# Editing a minibinder for a YCII-related protein

The target is a YCII-related domain-containing protein from Curtobacterium.

Target sequence: MQFLLNVIDDGQSQVAGRTASATQTESDAVDRFNATLGDAVVFAAGVSAPADATVVDGRGGQESHTSGPASNTPGYVAGFWVLELADAETALRTATEASAACNRRIELRPIL

Starting binder sequence: MSLDALRRDRPAFLRELRRELKRAGGRVEIIIRDDAGNEYTLKAVLTPTGYVSLKVVDRRGRQIVHVYAKVEEQ

Backbone model:
């Protein structure tokens, strides 16, 4: 089964005034967490800050571009994993470990 | 290796990077440039299972590339 784990930054990087999304300690913890995943990682990456986002809407034969994230929530996606895991129980346990390593909330979603 | 090569063909860049990582003992930290001459720090690690952890940061410390992917030897 495949799962999407979205890393949710609740604004903590911006509050701390950091130019990078993760501290060195968080980055090292993620490296150690990644090492525990073996062959389960289909793909994983960090994503740029919400200031780099463009919302594009082409519905109805029109085209609009709006700066910033699509949702007006305090949290934003800072990175993700796509994992091949045995079941949802394993995915919950894995997401819990990812959350601890990232020092951020993880949104766990089964991939259809 | 350059940032524009990474952006143009990431799979080919990662295969070349994996070869450099093997020569360097599994870890590298180097300066790379884009076509405009801007400098970036590339940090990479090769895992025993064939994954490449790749991070690229600009001079302000901003991560502009962060990838963890399995890279085939071919």
């Amino acid at each position: 089964m495949q799962f999407l784990l979205n890393v949710i930054d609740d604004g903590q990087s911006q509050v701390a005034g950091r130019t990078a999304s993760a501290t060195q300690t968080e980055s090292d913890a993620v490296d150690r967490f990644n090492a525990t995943l073996g062959d389960a990682v289909v793909f994983a990456a960090g994503v740029s800050a919400p200031a780099d986002a463009t919302v594009v809407d082409g519905r109805g034969g029109q085209e609009s571009h709006t700066s910033g994230p699509a949702s007006n929530t305090p949290g934003y996606v800072a990175g993700f994993w796509v994992l091949e895991l045995a079941d949802a129980e394993t995915a919950l346990r894995t997401a819990t470990e990812a959350s601890a390593a990232c020092n951020r909330r993880i949104e766990l979603r089964p991939i259809l | 290796m350059s940032l524009d090569a990474l952006r143009r063909d990431r799979p080919a860049f990662l295969r070349e990077l994996r070869r450099e990582l093997k020569r360097a003992g599994g870890r590298v930290e180097i300066i790379i440039r884009d076509d405009a001459g801007n400098e970036y720090t590339l940090k990479a690690v090769l895992t025993p299972t064939g994954y490449v952890s790749l991070k690229v940061v600009d001079r302000r410390g901003r991560q502009i590339v962060h990838v963890y992917a399995k890279v085939e030897e071919q």

Every structure and outcome here is a computed view of the interface, and none has been measured in a lab.

## 1. Positions 53 and 66

The starting binder is our first baseline, and this design puts asparagine in place of Ser53 and tryptophan in place of His66. On binder strand 3, Ser53 only grazes the target's Asp31. On strand 4, His66 rests against target Gly46 and pairs with it backbone to backbone.

Together, the edits are predicted to boost binding greatly, and both enter the baseline. Asn53 hydrogen-bonds to Asp31, while Trp66 keeps the backbone pairing and lies against the target's Ala44, Ala45 and Trp81. The binder's Gln63 also gains a hydrogen bond to target Ser27. Asparagine's longer reach and tryptophan's broad ring could both help, though this design cannot separate them.

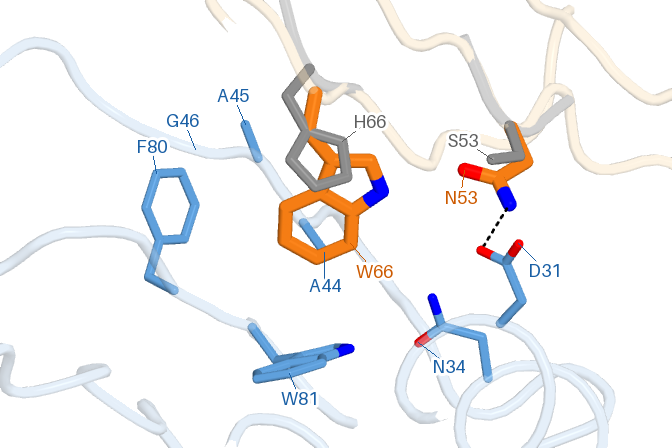
Asparagine in place of Ser53 and tryptophan in place of His66, with old side chains gray, new ones orange, and target residues including Asp31, Ala44 and Trp81 blue. In every panel, a dashed line is a polar contact in that particular model; only those that persist from model to model count as bonds in the text.

## 2. Positions 68 and 70

Strand 4 takes leucine in place of Tyr68 and histidine in place of Lys70. Tyr68 sits against the target's Asn34 and Val41 and pairs with the backbone of Ala44, while Lys70 forms a salt bridge with target Asp39.

The modelled interface deteriorates sharply, so the baseline stays. Leu68 keeps the same partners, but His70 finds no steady contact. The cost may come from losing the charge pair, trading a flat ring for a smaller side chain, or both.

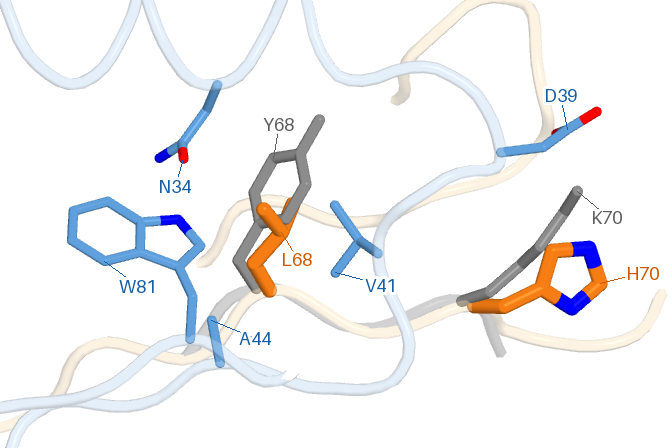
Leucine in place of Tyr68 and histidine in place of Lys70, near target Asn34, Asp39, Val41 and Ala44.

## 3. Position 66

Here the binder has histidine in place of Trp66, whose ring covers the target's Ala44, Ala45 and Trp81.

This reversal is expected to reduce affinity, and tryptophan is retained. Histidine preserves the backbone bond to target Gly46 but gives up the side-chain packing, and binder Gln63 loses its bond to target Ser27. With this position isolated, the likely lesson is that the larger ring buries a nonpolar patch that histidine cannot span.

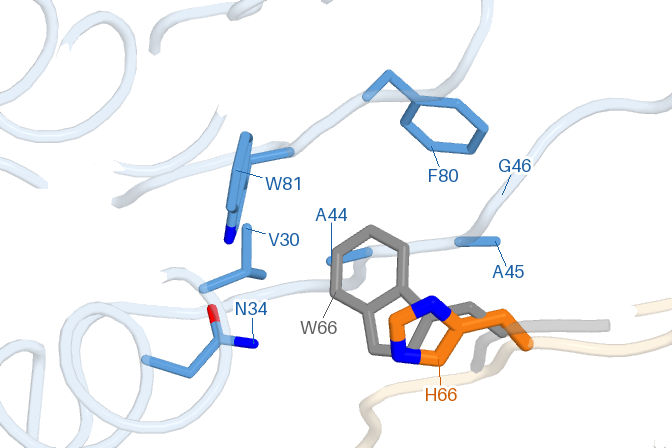
Histidine in place of Trp66, beside target Ala44, Ala45, Gly46 and Trp81.

## 4. Position 62

A binder loop receives glutamate in place of Arg62, which leans on Thr19 and Ala20 in a loop of the target.

The modelled interface improves, and Glu62 joins the baseline. It nestles against the target's Arg18, Thr19 and Ser21, hydrogen-bonding to the backbone from Thr19 through Ser21 and to the Ser21 side chain. The backbone of binder Gly61 also bonds to Arg18. A carboxylate can accept bonds from backbone NH groups and hydroxyls, which probably suits this loop better than a second positive charge near Arg18.

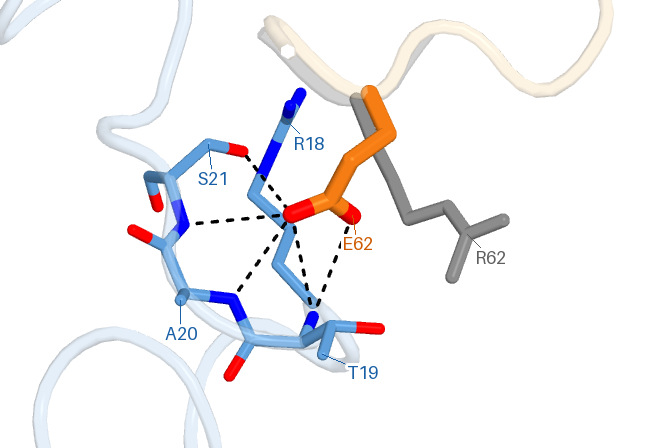
Glutamate in place of Arg62, with target Arg18, Thr19, Ala20 and Ser21.

## 5. Positions 10 and 70

This design combines tyrosine in place of Arg10 with arginine in place of Lys70. Arg10, on binder helix 2, just brushes the target's Phe43, and Lys70 is salt-bridged to target Asp39.

Predicted binding is about the same, and neither edit is kept. Tyr10 settles against Phe43, Arg70 touches Asp39 without the salt bridge, and binder Thr49 meets target Gly38. A gain might be offsetting a loss, or both edits might matter little.

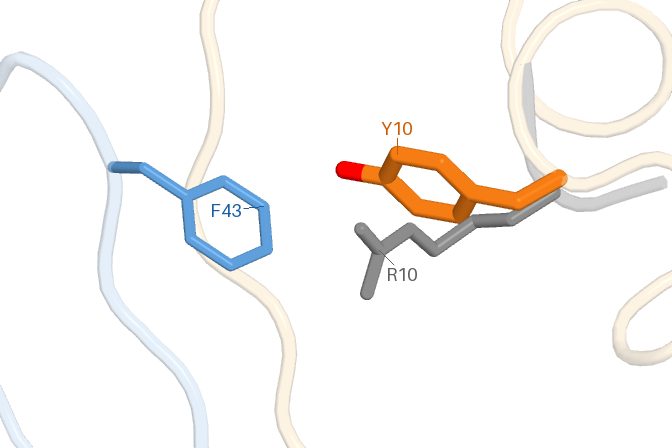
Tyrosine in place of Arg10, next to target Phe43.

## 6. Positions 48 and 63

Both edits fall in binder loops: arginine in place of Pro48 and arginine in place of Gln63. Pro48 has no stable target partner, and in this baseline Gln63 only skims the target's Arg18, Ser21 and Ser27.

The pair is predicted to diminish binding and is set aside. Arg48 finds no partner either, and Arg63 makes only glancing contacts. Binder Glu62 gains a bond to target Thr19 but loses its bond to the backbone of Ser21. Extra positive charge near Arg18 may be unfavorable, though the effect cannot be pinned on either edit here.

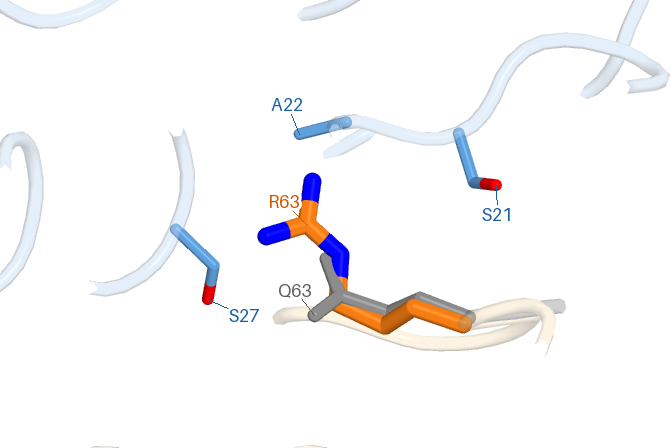
Arginine in place of Gln63, near target Ser21, Ala22 and Ser27.

## 7. Position 68

Phenylalanine in place of Tyr68 removes just a hydroxyl from the binder ring that lies against the target's Asn34 and Val41.

The edit is expected to reduce affinity, so tyrosine remains. Phe68 keeps both that packing and the backbone bond to target Ala44, and binder Trp66 adds contact with target Gly46. The hydroxyl may suit the polar surroundings of Asn34, but the contacts do not explain the decline.

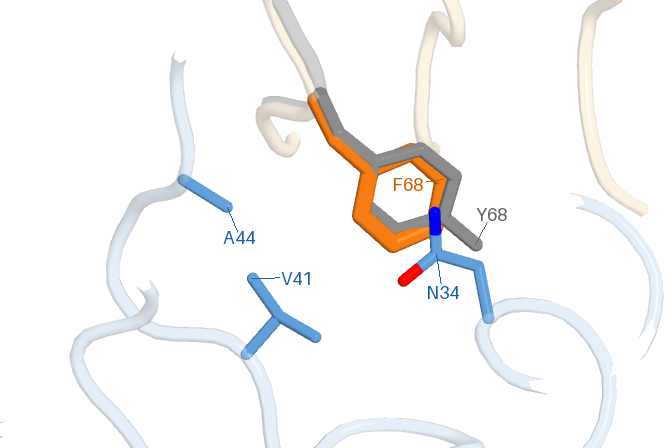
Phenylalanine in place of Tyr68, with target Asn34, Val41 and Ala44.

## 8. Positions 10 and 51

Next come lysine in place of Arg10 and leucine in place of Tyr51. Arg10 scarcely reaches target Phe43. Tyr51, on strand 3, rests on the target's Asp39 and Val41 and hydrogen-bonds to their backbones.

The modelled interface deteriorates, leaving the baseline unchanged. Lys10 has no lasting contact, and Leu51 retains only the packing against Val41. Elsewhere, some contacts form, including a bond from binder Tyr68 to the backbone of target Asn34, but binder Asn53 and Glu62 lose bonds to target Asp31 and Ser21, respectively. Leucine's lack of a hydrogen-bonding group is a plausible cause, although that edit is not tested alone.

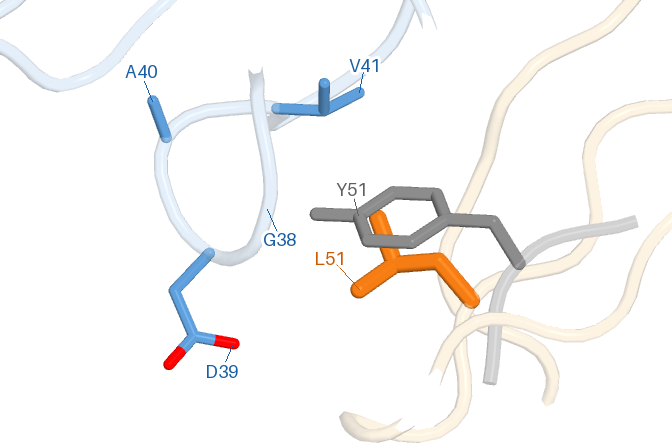
Leucine in place of Tyr51, beside the target loop from Gly38 to Val41.

## 9. Position 63

The binder now carries only arginine in place of Gln63, a residue in light contact with the target's Arg18, Ser21 and Ser27.

On its own, this edit is predicted to diminish binding severely, and it is dropped. Arg63 grazes target Ser21, Ala22 and Ser27, while its neighbor Glu62 loses its bonds to the backbone of target Ala20 and Ser21. The long, charged side chain seems to disturb the glutamate's fit. The contacts leave it unclear why the penalty is milder in design 6.

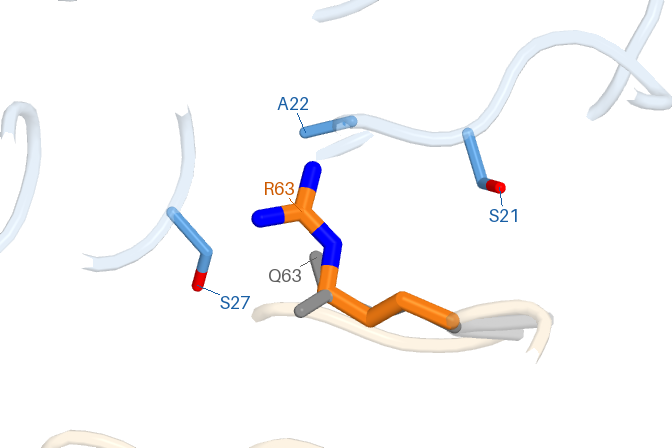
Arginine in place of Gln63, shown with target Ser21, Ala22 and Ser27.

## 10. Positions 67 and 69

On strand 4, this design has methionine in place of Val67 and serine in place of Ala69. Both original residues press against the target's Phe43.

Expected affinity hardly moves, and the baseline holds. Ser69 still meets Phe43, whereas Met67 only brushes target Ala44 and Ala45. Binder Thr49 picks up target Gly38, and binder Glu62 shifts its hydrogen bonds. These two positions appear to allow some variation, at least in this combination.

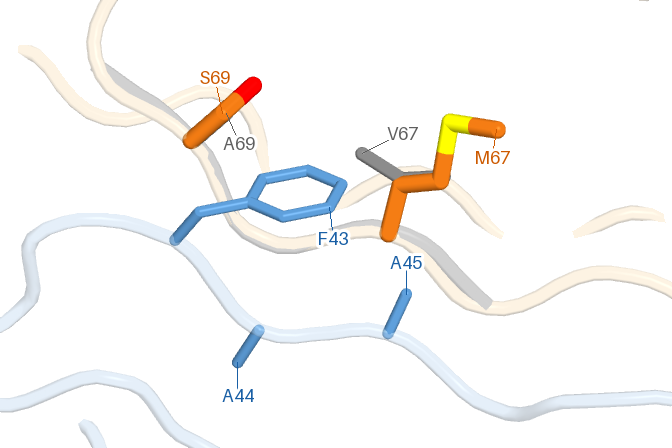
Methionine in place of Val67 and serine in place of Ala69, by target Phe43, Ala44 and Ala45.

## 11. Position 53

The edit is lysine in place of Asn53, the strand 3 residue that hydrogen-bonds to the target's Asp31.

It is expected to reduce affinity drastically and is not carried forward. The prediction cannot place the binder reliably, so there are no new contacts to interpret. Lysine might look like a natural partner for aspartate, but it may be too long for this spot, or unwelcome beside binder Lys55, which already pairs with Asp31.

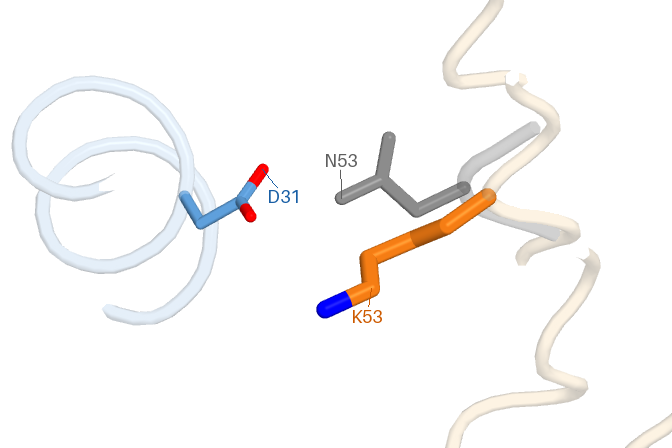
Lysine in place of Asn53, with target Asp31.

## 12. Position 53 again

Aspartate in place of Asn53 keeps the shape of the side chain that bonds to target Asp31 while changing its amide to an acid.

The modelled interface deteriorates, and asparagine stays. Asp53 brings its negative charge close to Asp31, and the likely repulsion seems to outweigh new packing between binder Tyr68 and target Ala44. Taken with the lysine design, this suggests a preference for a compact, neutral hydrogen-bond donor.

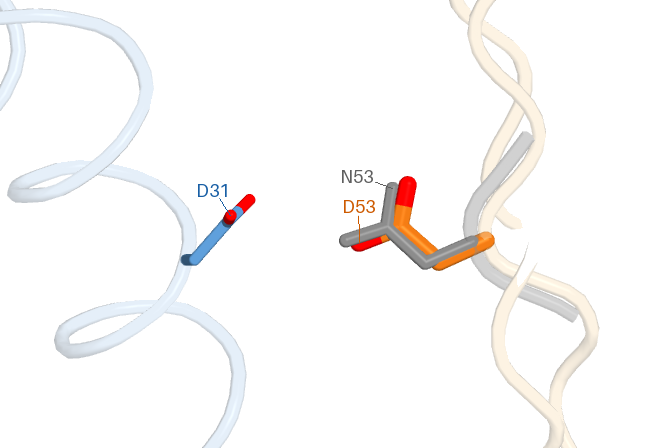
Aspartate in place of Asn53, with target Asp31.

## 13. Positions 51 and 69

This design pairs lysine in place of Tyr51 with phenylalanine in place of Ala69. Tyr51 engages the target's Asp39 and Val41 through packing and bonds to their backbones, and Ala69 touches target Phe43.

The combination is predicted to diminish binding greatly, so neither edit survives. Lys51 holds on to Val41 but not Asp39, and Phe69 still contacts Phe43. Binder Thr49 now bonds to Asp39, while binder Lys70 loses its salt bridge there and Glu62 loses packing against target Ser21. Removing the tyrosine ring, adding bulk at position 69, or both may unsettle the fit.

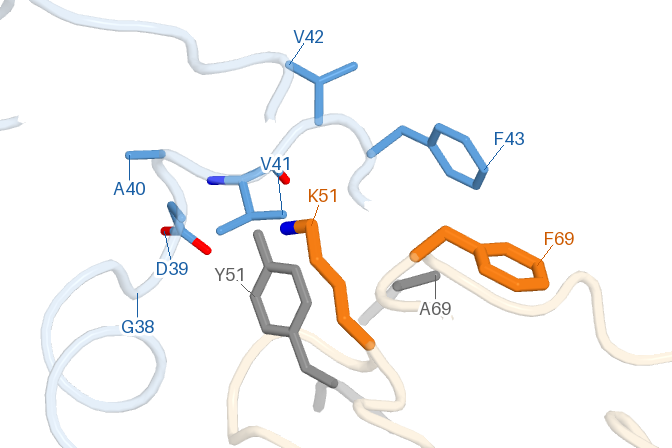
Lysine in place of Tyr51 and phenylalanine in place of Ala69, along target residues Gly38 to Phe43.

## 14. Position 10

Helix 2 takes leucine in place of Arg10, which makes only faint contact with the target's Phe43.

This edit is expected to enhance affinity, and it becomes part of the baseline. Leu10 sits against the Phe43 ring, which binder Val67 and Ala69 also touch. A compact hydrophobic side chain probably helps bury that ring. Tyrosine reaches it too in design 5, alongside another edit and with no net gain, so contact alone may not be enough.

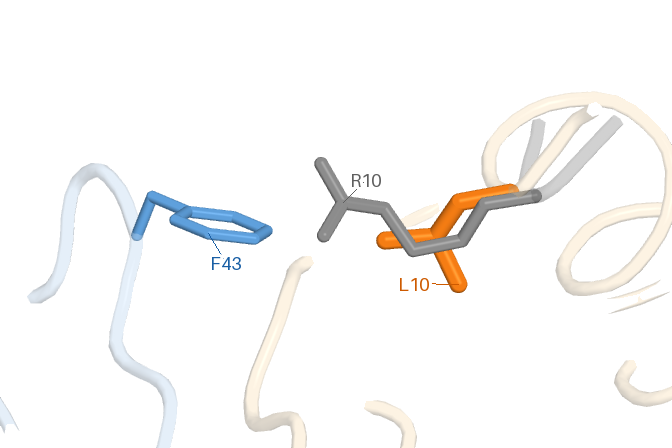
Leucine in place of Arg10, next to target Phe43.

## 15. Position 70

Here the sole edit is arginine in place of Lys70, the binder's salt-bridge partner for target Asp39.

The modelled interface is essentially as good as before, and the baseline keeps lysine. Arg70 lies against Asp39 without forming the bridge, so a nearby positive charge may suffice. This also suggests that the tyrosine in design 5 is roughly neutral.

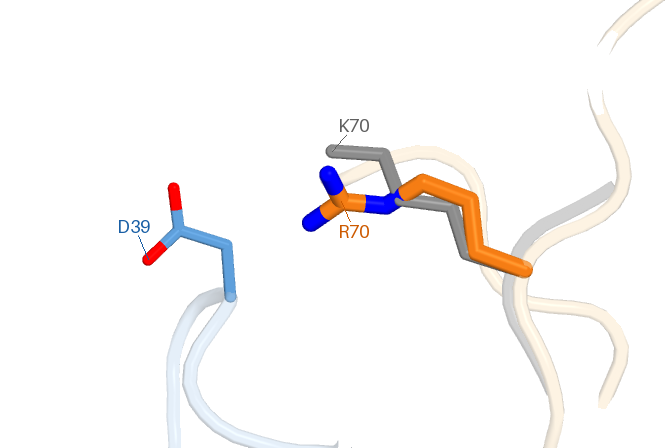
Arginine in place of Lys70, beside target Asp39.

## 16. Positions 55 and 62

The edits are aspartate in place of Lys55 and valine in place of Glu62. From strand 3, Lys55 hydrogen-bonds to target Ser27 and forms a salt bridge with Asp31. Glu62 packs and bonds along the target loop from Arg18 to Ser21.

The modelled interface deteriorates steeply, and both edits are discarded. Asp55 has no steady partner, Val62 touches only Arg18, and binder Gly61 loses its bond to that residue. Both edits could contribute, since aspartate reverses the charge facing Asp31 and valine's side chain cannot hydrogen-bond.

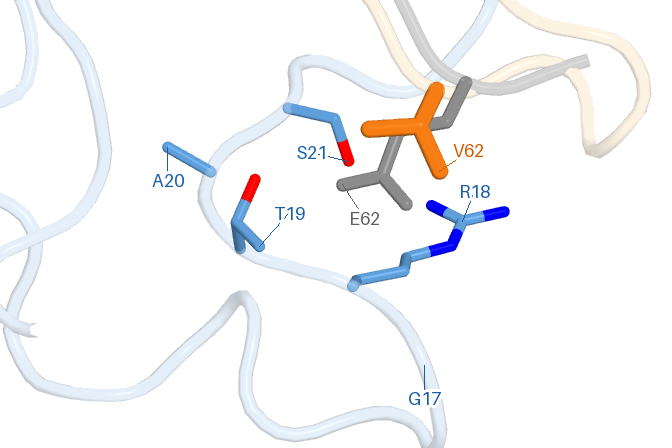
Valine in place of Glu62, with target residues Gly17 to Ser21.

## 17. Positions 51 and 63

This design has histidine in place of Tyr51 and arginine in place of Gln63. In the current baseline, Tyr51 packs and bonds with the target's Asp39 and Val41, and Gln63 hydrogen-bonds to target Ser27.

These edits are predicted to diminish binding sharply, and the baseline stands. No dependable binding pose emerges, so contacts cannot supply a reason. Arg63 is a likely contributor given design 9, while the histidine's share is unknown.

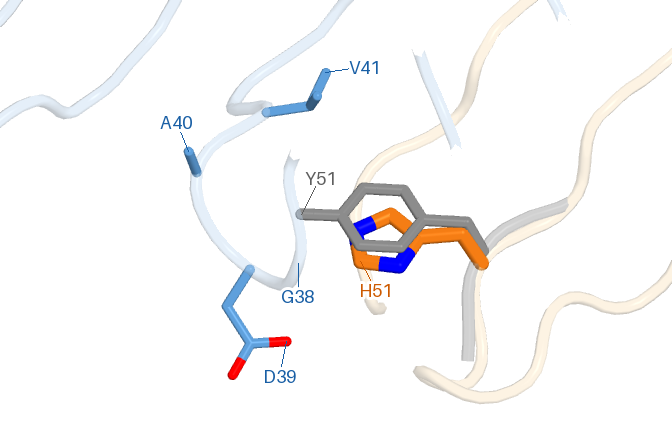
Histidine in place of Tyr51, laid onto the earlier design's pose beside target residues Gly38 to Val41.

## What the target wants from a binder

The best of the series is design 14, which carries Leu10, Asn53, Glu62 and Trp66. Together these edits are expected to enhance affinity greatly over the start, and the interface is predicted with confidence.

Final binder sequence: MSLDALRRDLPAFLRELRRELKRAGGRVEIIIRDDAGNEYTLKAVLTPTGYVNLKVVDRRGEQIVWVYAKVEEQ

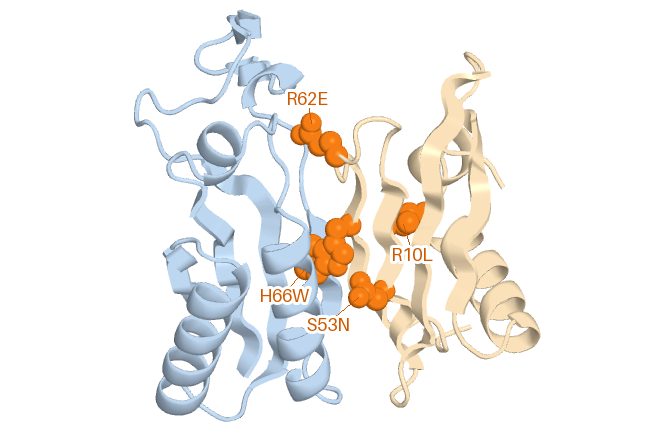
The whole final complex, with the target pale blue, the binder pale orange and side chains that differ from the start as orange spheres.

The predictions favor a binder strand that pairs with the target's backbone at Ala44 and Gly46, supported by nonpolar packing. That means tryptophan at binder position 66, covering target Val30, Ala44, Ala45 and Trp81, and tyrosine at 68, against target Asn34 and Val41. Leucine at binder position 10 suits the target's Phe43, while positions 67 and 69 show some latitude.

Around this core, the predictions favor closely matched polar groups. On the binder, these are tyrosine at 51 for the backbone of target Asp39 and Val41, asparagine at 53 and lysine at 55 for target Asp31, glutamate at 62 for the target's Arg18 to Ser21 loop, and glutamine at 63 for target Ser27. Either lysine or arginine serves at 70, opposite target Asp39.

The clearest things to avoid in the binder, each predicted to diminish binding on its own, are lysine or aspartate at 53, arginine at 62 or 63, histidine at 66 and phenylalanine at 68. Replacing Tyr51 or reversing the charge of Lys55 also looks unfavorable, though that evidence comes only from combined edits.